# Minibinder replacements against an Enterococcus ImmA/IrrE family metallo-endopeptidase

Our target is an ImmA/IrrE family metallo-endopeptidase from Enterococcus: MYNDEEAILEVLKLVKIHETADPYKLAKYCDYDIIETTLTDRTWGQMVRSNRCCTIFIDINLPEPIKKFVLAHELAHCRLHKGHSTPFYRNITSSTISKKEAQANVFALNLLLMSVEERATMTNFEIVNFLGLPEEFERFL

We start from this minibinder: MSDIKKMAAFNGILQLFRMGVITAENAHKLVKKIKSELSDKQRIKLAEKLDKILSQNLSDLSEEEKEELTAEIFEEIKKIRKSR

Here is the predicted structure of the unmutated complex.
Amino acid sequence: MYNDEEAILEVLKLVKIHETADPYKLAKYCDYDIIETTLTDRTWGQMVRSNRCCTIFIDINLPEPIKKFVLAHELAHCRLHKGHSTPFYRNITSSTISKKEAQANVFALNLLLMSVEERATMTNFEIVNFLGLPEEFERFL
Amino acid sequence: MSDIKKMAAFNGILQLFRMGVITAENAHKLVKKIKSELSDKQRIKLAEKLDKILSQNLSDLSEEEKEELTAEIFEEIKKIRKSR
């Protein structure tokens, strides 16, 4: 399990302030734009920041659970990584993933986990499967 | 009209940003203008123009050429909006 205190504290802060863990509502409350369009080269998402605003691009062809995760992942970049604009997607499951990408995955999973009522009785594999994510994301729980 | 076709202009803007042709600031401004000022038909027209631009060799533009191309895209939005 990744223990990233900065990412977890930011999740808790946002959820407390806005009283929701829904990443679509959180992006709206932060005044971030969400754009779904076809992305290339196995890119799932990317954020582009300007003037404290983020535009979050998500591949329109992804299954809905993956879109929700990608939104939460890019929301983490908007919140924690102000100068980070990854130009294309990302290798989300590589063992050599950057610290910032790993941190964004920890943020995203902890945010989505807020909506899993029975998580205390579930293995990490069961949680990832319930969220509709590839099993490789288990390592970030 | 499928969601993919009417959203293609936004991918065009992202591709220009990824290639370093437009800045993050201008990418953000263009996204907001497309959302606020263009109908779905007008967005498809813009996507066709962006596809033509993206089909060119963009890999050695000077900073001045990048600024000119950026201005051309803003002007195209104005032209499309007025063509009603």
């Amino acid at each position: 399990m990744y223990n990233d205190e900065e990412a977890i504290l930011e999740v808790l802060k946002l959820v407390k302030i806005h009283e929701t863990a829904d990443p679509y509502k959180l992006a709206k409350y932060c005044d971030y734009d969400i754009i779904e369009t076809t992305l290339t080269d196995r890119t799932w998402g990317q954020m582009v920041r300007s003037n404290r605003c983020c535009t979050i691009f998500i591949d329109i062809n992804l299954p809905e659970p993956i879109k929700k995760f990608v939104l939460a992942h890019e929301l983490a970049h908007c919140r924690l990584h102000k100068g980070h604009s990854t130009p294309f997607y990302r290798n989300i499951t590589s063992s050599t993933i950057s610290k910032k990408e790993a941190q964004a995955n920890v943020f995203a999973l902890n945010l989505l986990l807020m909506s899993v009522e029975e998580r205390a009785t579930m293995t990490n594999f069961e949680i990832v499967n319930f969220l509709g994510l590839p099993e490789e994301f288990e390592r970030f729980l | 009209m499928s969601d993919i076709k009417k959203m293609a202009a936004f991918n065009g803007i992202l591709q220009l940003f990824r290639m370093g042709v437009i800045t993050a600031e201008n990418a953000h401004k263009l996204v907001k203008k497309i959302k606020s000022e263009l109908s779905d038909k007008q967005r498809i027209k813009l996507a066709e123009k962006l596809d033509k631009i993206l089909s060119q060799n963009l890999s050695d533009l000077s900073e001045e050429e990048k600024e000119e191309l950026t201005a051309e895209i803003f002007e195209e939005i104005k032209k499309i909006r007025k063509s009603r």

All the structures and binding effects that follow are predicted, not measured.

## M7N, F10Y, H28R

We begin with M to N at position 7, F to Y at position 10 and H to R at position 28, together predicted to be strongly advantageous. On binder helix 2, H28 touches target C53 and hydrogen-bonds to target T55. The longer arginine keeps both contacts, extends along target V48, R49 and S50, and hydrogen-bonds to that serine's backbone and side chain.

On helix 1, N7 preserves a backbone hydrogen bond to target T37, while Y10 reaches target T37 as well as I35. Arginine gains most visibly, but we cannot apportion credit. This candidate becomes the working design.

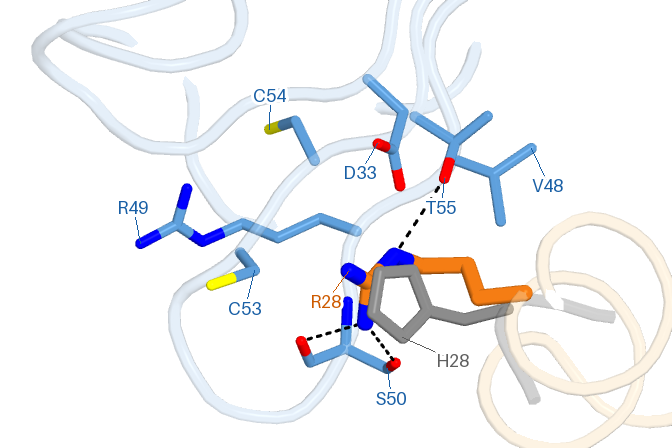
H to R at position 28, old side chain gray and new orange, with target S50, T55 and neighbors blue. These views use one predicted model apiece and draw its polar contacts as dashes; the text follows the consensus of the predictions, so the two can differ.

## M19L

M to L at position 19 is predicted to be neutral. Neither side chain on helix 1 keeps a lasting contact with the target, which probably explains the indifference. We retain methionine.

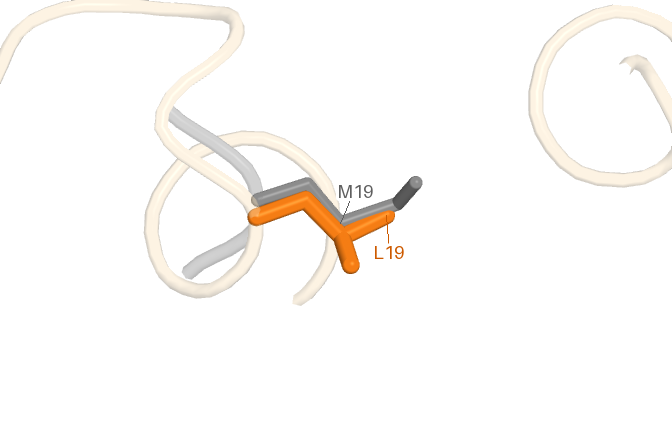
M to L at position 19, with no target residue close enough to draw.

## L14K, A24E, R28S

Now take L to K at position 14, A to E at position 24 and R to S at position 28. The combination is predicted to be severely damaging, and cannot be placed reliably on the target. Lysine may put charge where L14 meets hydrophobic target F57, and serine probably lacks arginine's reach. Binder A24 only grazes the target beforehand. We keep none.

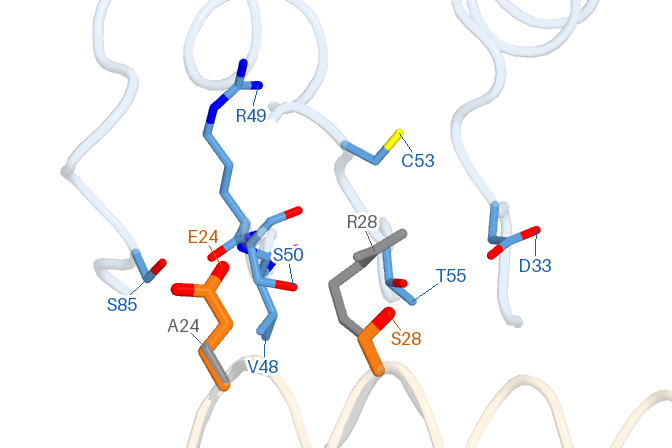
The replacements at 24 and 28, overlaid on the earlier pose near target V48, R49 and S50.

## D3F, Q15N, K32V

D to F at position 3, Q to N at position 15 and K to V at position 32 are jointly predicted to be deleterious. Position 3 loses a faint contact with target I60, the shorter amide at 15 loses its hydrogen bond to target T40, and valine cannot continue the salt bridge to target D33. The polar losses plausibly matter, and the working design stands.

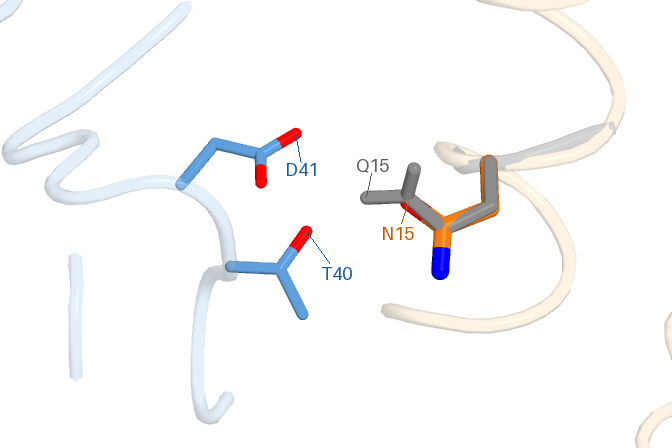
Q to N at position 15, beside target T40 and D41.

## F17S, R28E, V31N

Next come F to S at position 17, R to E at position 28 and V to N at position 31, predicted to be highly deleterious. No trustworthy arrangement emerges, so we reason from the old contacts. Glutamate reverses the charge at 28, while polar groups replace hydrophobic ones facing target V48, I35 and F57. We discard the candidate.

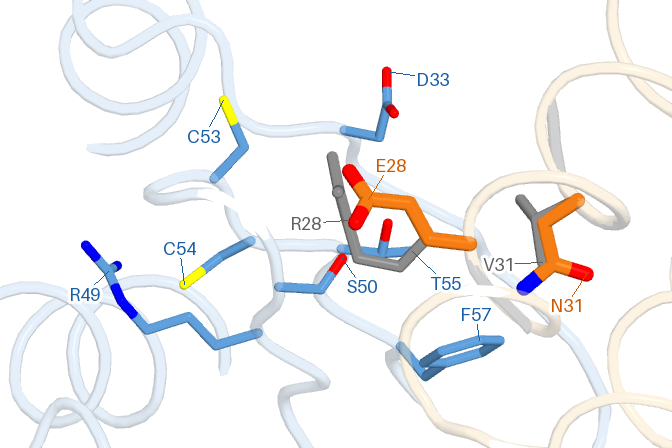
The replacements at 28 and 31, overlaid on the earlier pose near target S50, T55 and F57.

## F17N

Alone, F to N at position 17 is predicted to be tolerated. The ring rests against target V48 and S85, whereas asparagine merely brushes the valine. Binder K35 also loses its salt bridge to target D33. Apparently neither interaction is essential, but without a gain we keep F17.

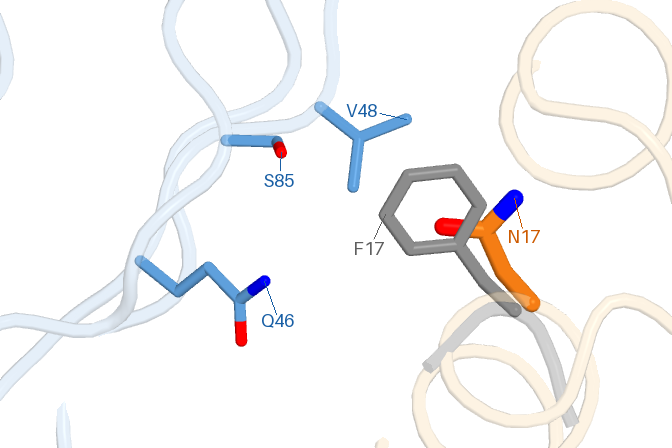
F to N at position 17, near target Q46, V48 and S85.

## N7A, N11L, F17A

Consider N to A at position 7, N to L at position 11 and F to A at position 17. This candidate is predicted to be very damaging, and has no dependable bound structure. Both asparagines hydrogen-bond with target T37 in the working design, so disturbing that attachment of helix 1 is a possible cause. We set it aside.

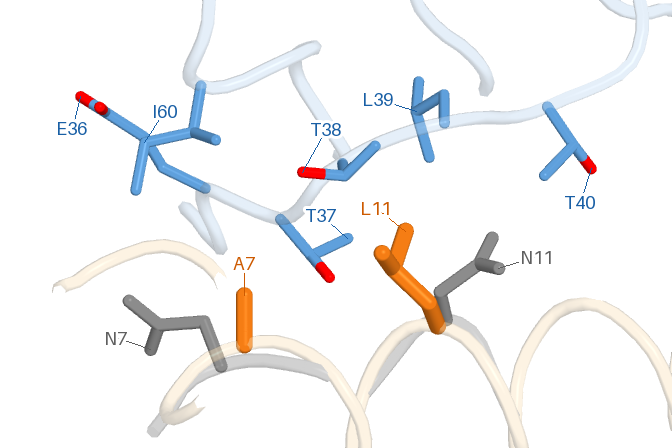
The replacements at 7 and 11, overlaid on the earlier pose near target E36, T37 and T38.

## N11S, L14K, R28G

Combining N to S at position 11, L to K at position 14 and R to G at position 28 is predicted to be severely deleterious. The binder's placement becomes uncertain. Contacts with target T37, F57 and S50 are all at risk, and glycine may also loosen helix 2. Nothing carries forward.

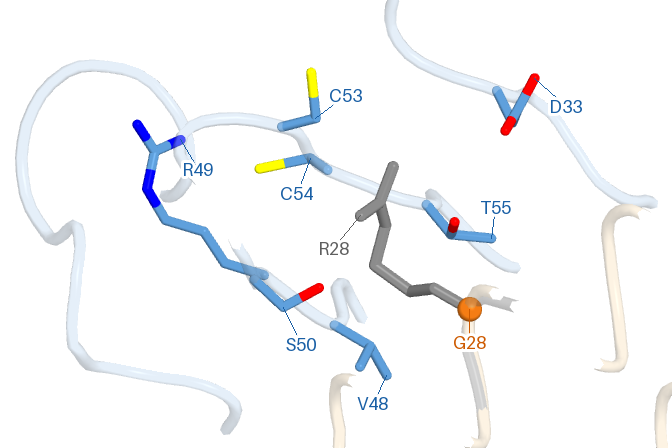
R to G at position 28, overlaid on the earlier pose near target S50 and T55.

## K35M

K to M at position 35, on helix 2, is predicted to be damaging. Uncharged methionine gives up the salt bridge to target D33, and the binder sits differently. Remember that this bridge also disappears in the tolerated N17 candidate, so its loss is an incomplete explanation. Lysine stays.

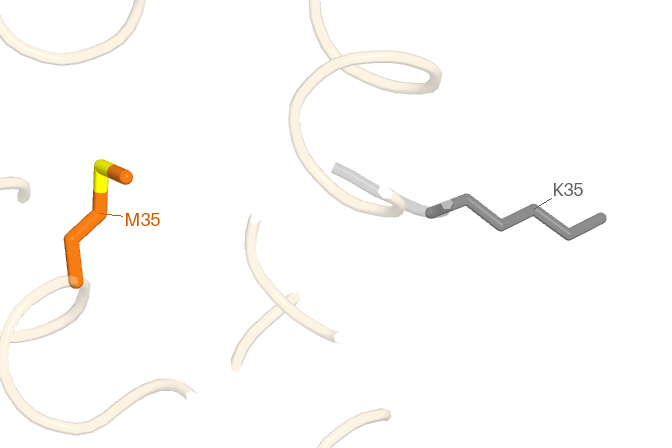
K to M at position 35, with the old binder overlaid on the new pose and no target residue nearby.

## R18N

Back on helix 1, R to N at position 18 is predicted to be beneficial. Arginine lies against target Q46 and P87; asparagine instead hydrogen-bonds to that glutamine. A compact amide, able to donate and accept hydrogen bonds, seems to suit this polar partner. N18 joins the working design.

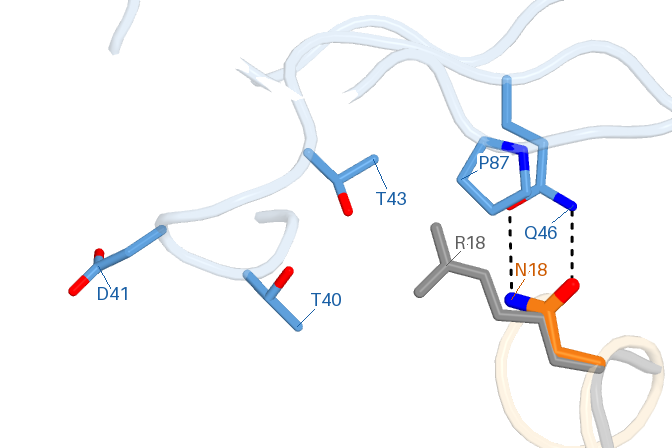
R to N at position 18, near target Q46 and P87.

## R28S

By itself, R to S at position 28 is predicted to be strongly deleterious. Serine only skims target S50, C53 and T55, losing arginine's hydrogen bonds and broad packing. Here we have the position in isolation, and can infer that reach across these target strands matters. We keep arginine.

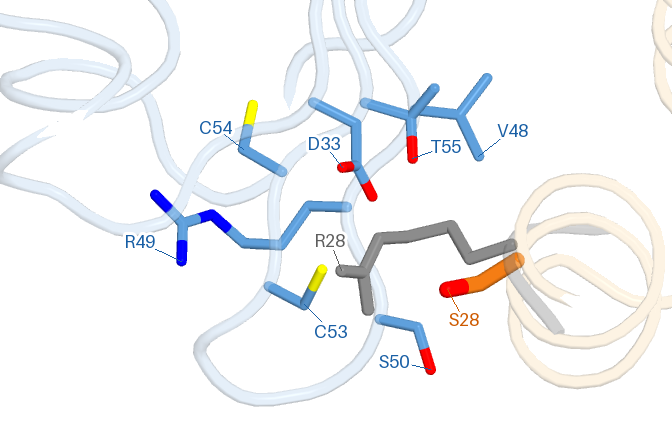
R to S at position 28, facing target S50, C53 and T55.

## K35R

For K to R at position 35, the effect is predicted to be neutral. Arginine preserves the positive charge and the bridge to target D33. Added contact with target I35 brings no evident benefit, so lysine remains.

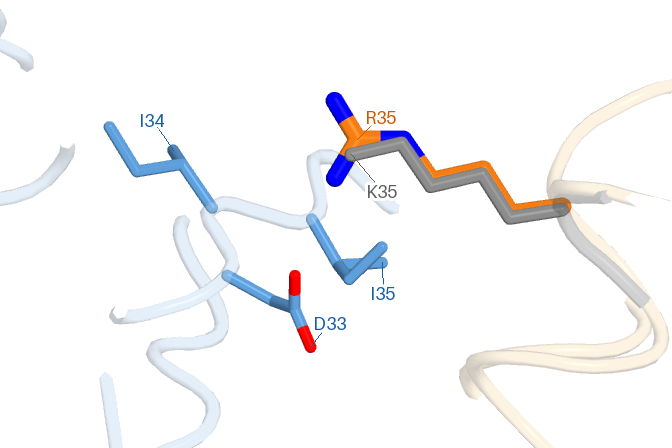
K to R at position 35, beside target D33, I34 and I35.

## Y10F, N11L, N18K

Together, Y to F at position 10, N to L at position 11 and N to K at position 18 are predicted to be highly damaging. The binder shifts: positions 10 and 18 disengage, and position 11 trades its hydrogen bond with target T37 for a glancing contact with target S50. Both L11 candidates fare badly, though neither isolates leucine. The working design is unchanged.

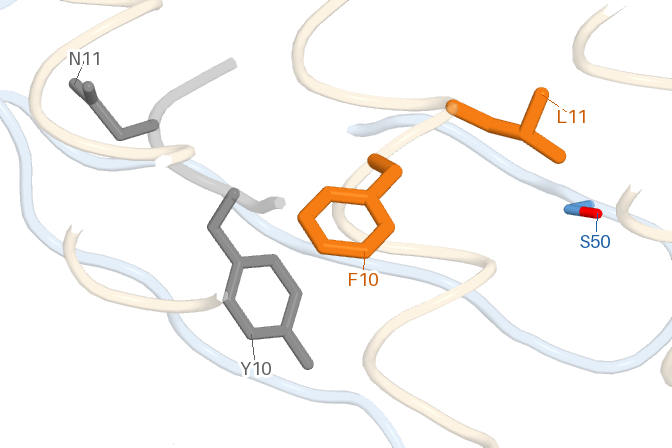
The replacements at 10 and 11 near target S50, with the old binder overlaid on the new pose.

## E25L

E to L at position 25 is predicted to be deleterious. Glutamate only grazes target S50 and N51, and leucine still grazes the serine. But binder R28, one helical turn away, loses its packing with target V48 and R49 and its bond to the target S50 backbone. Perhaps the negative charge helps orient arginine. We retain E25.

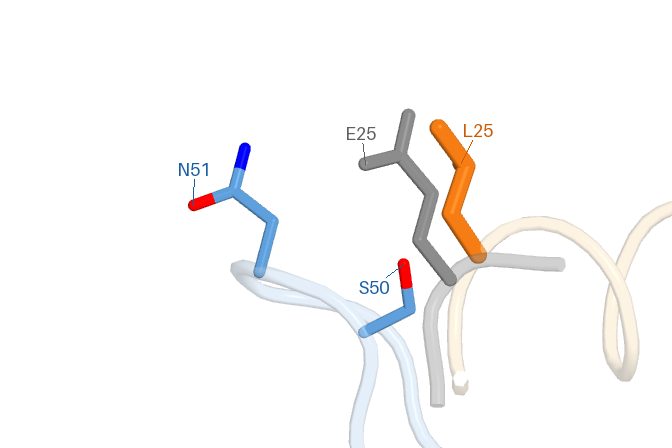
E to L at position 25, near target S50 and N51.

## L14W, R28W, K35Y

L to W at position 14, R to W at position 28 and K to Y at position 35 are collectively predicted to be severely damaging. With no reliable complex to inspect, we can only suggest that bulky rings crowd the interface while sacrificing polar bonds to target S50, T55 and D33. We adopt none.

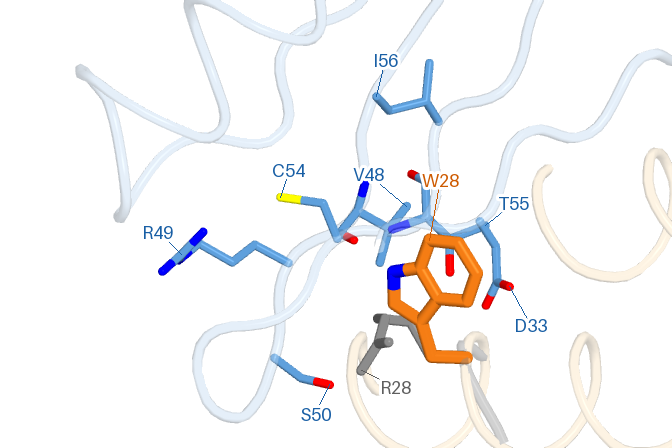
R to W at position 28, overlaid on the earlier pose near target V48, S50 and T55.

## L14S

L to S at position 14 is predicted to be strongly deleterious. Leucine nestles against target Q46 and F57; serine reaches only the latter. Binder F17 also loses target S85, and a new hydrogen bond from binder N7 to the target E36 backbone does not compensate. Small, polar serine probably covers the aromatic surface poorly, and L14 stays.

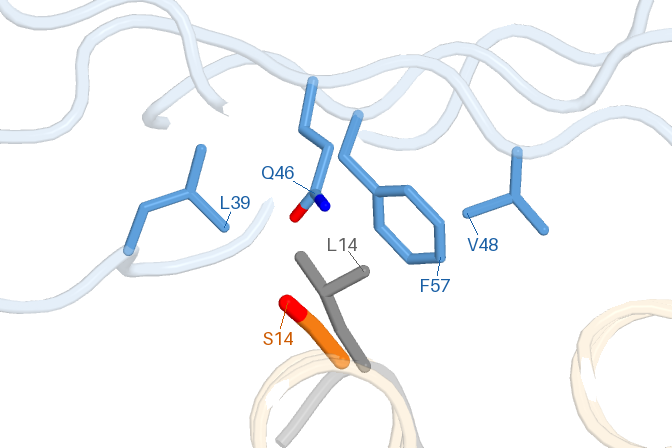
L to S at position 14, near target Q46 and F57.

## What the predictions favor

Our best design carries N7, Y10, N18 and R28, a combination predicted to be strongly advantageous over the start: MSDIKKNAAYNGILQLFNMGVITAENARKLVKKIKSELSDKQRIKLAEKLDKILSQNLSDLSEEEKEELTAEIFEEIKKIRKSR

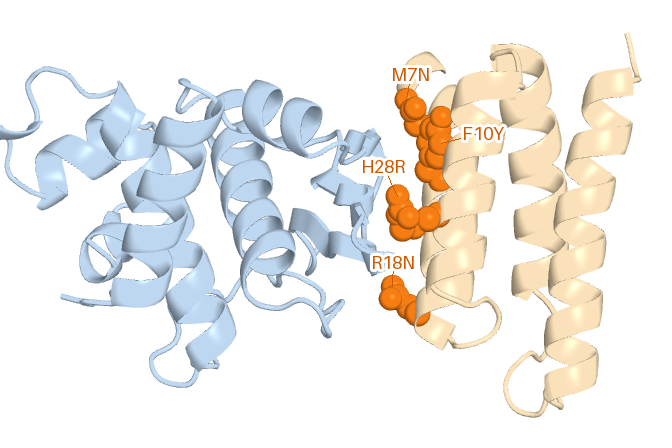
The final complex, target pale blue and binder pale orange, with side chains changed from the start as orange spheres.

So what does this target want? The predictions most clearly favor hydrophobic leucine at 14 against target F57, and long, hydrogen-bonding arginine at 28 across target S50 and T55, perhaps steadied by binder E25. They also favor a short amide at 18 for target Q46, and a positive charge at 35 near target D33.

Binder N7, Y10 and N11 meet target T37, binder V31 covers target I35 and F57, and binder K32 pairs with target D33, although these positions change only in combinations. Positions 17 and 19 show some latitude. Above all, the predictions argue against small polar residues at 14 or 28, and against trading the charges at 25 or 35 for hydrophobic side chains.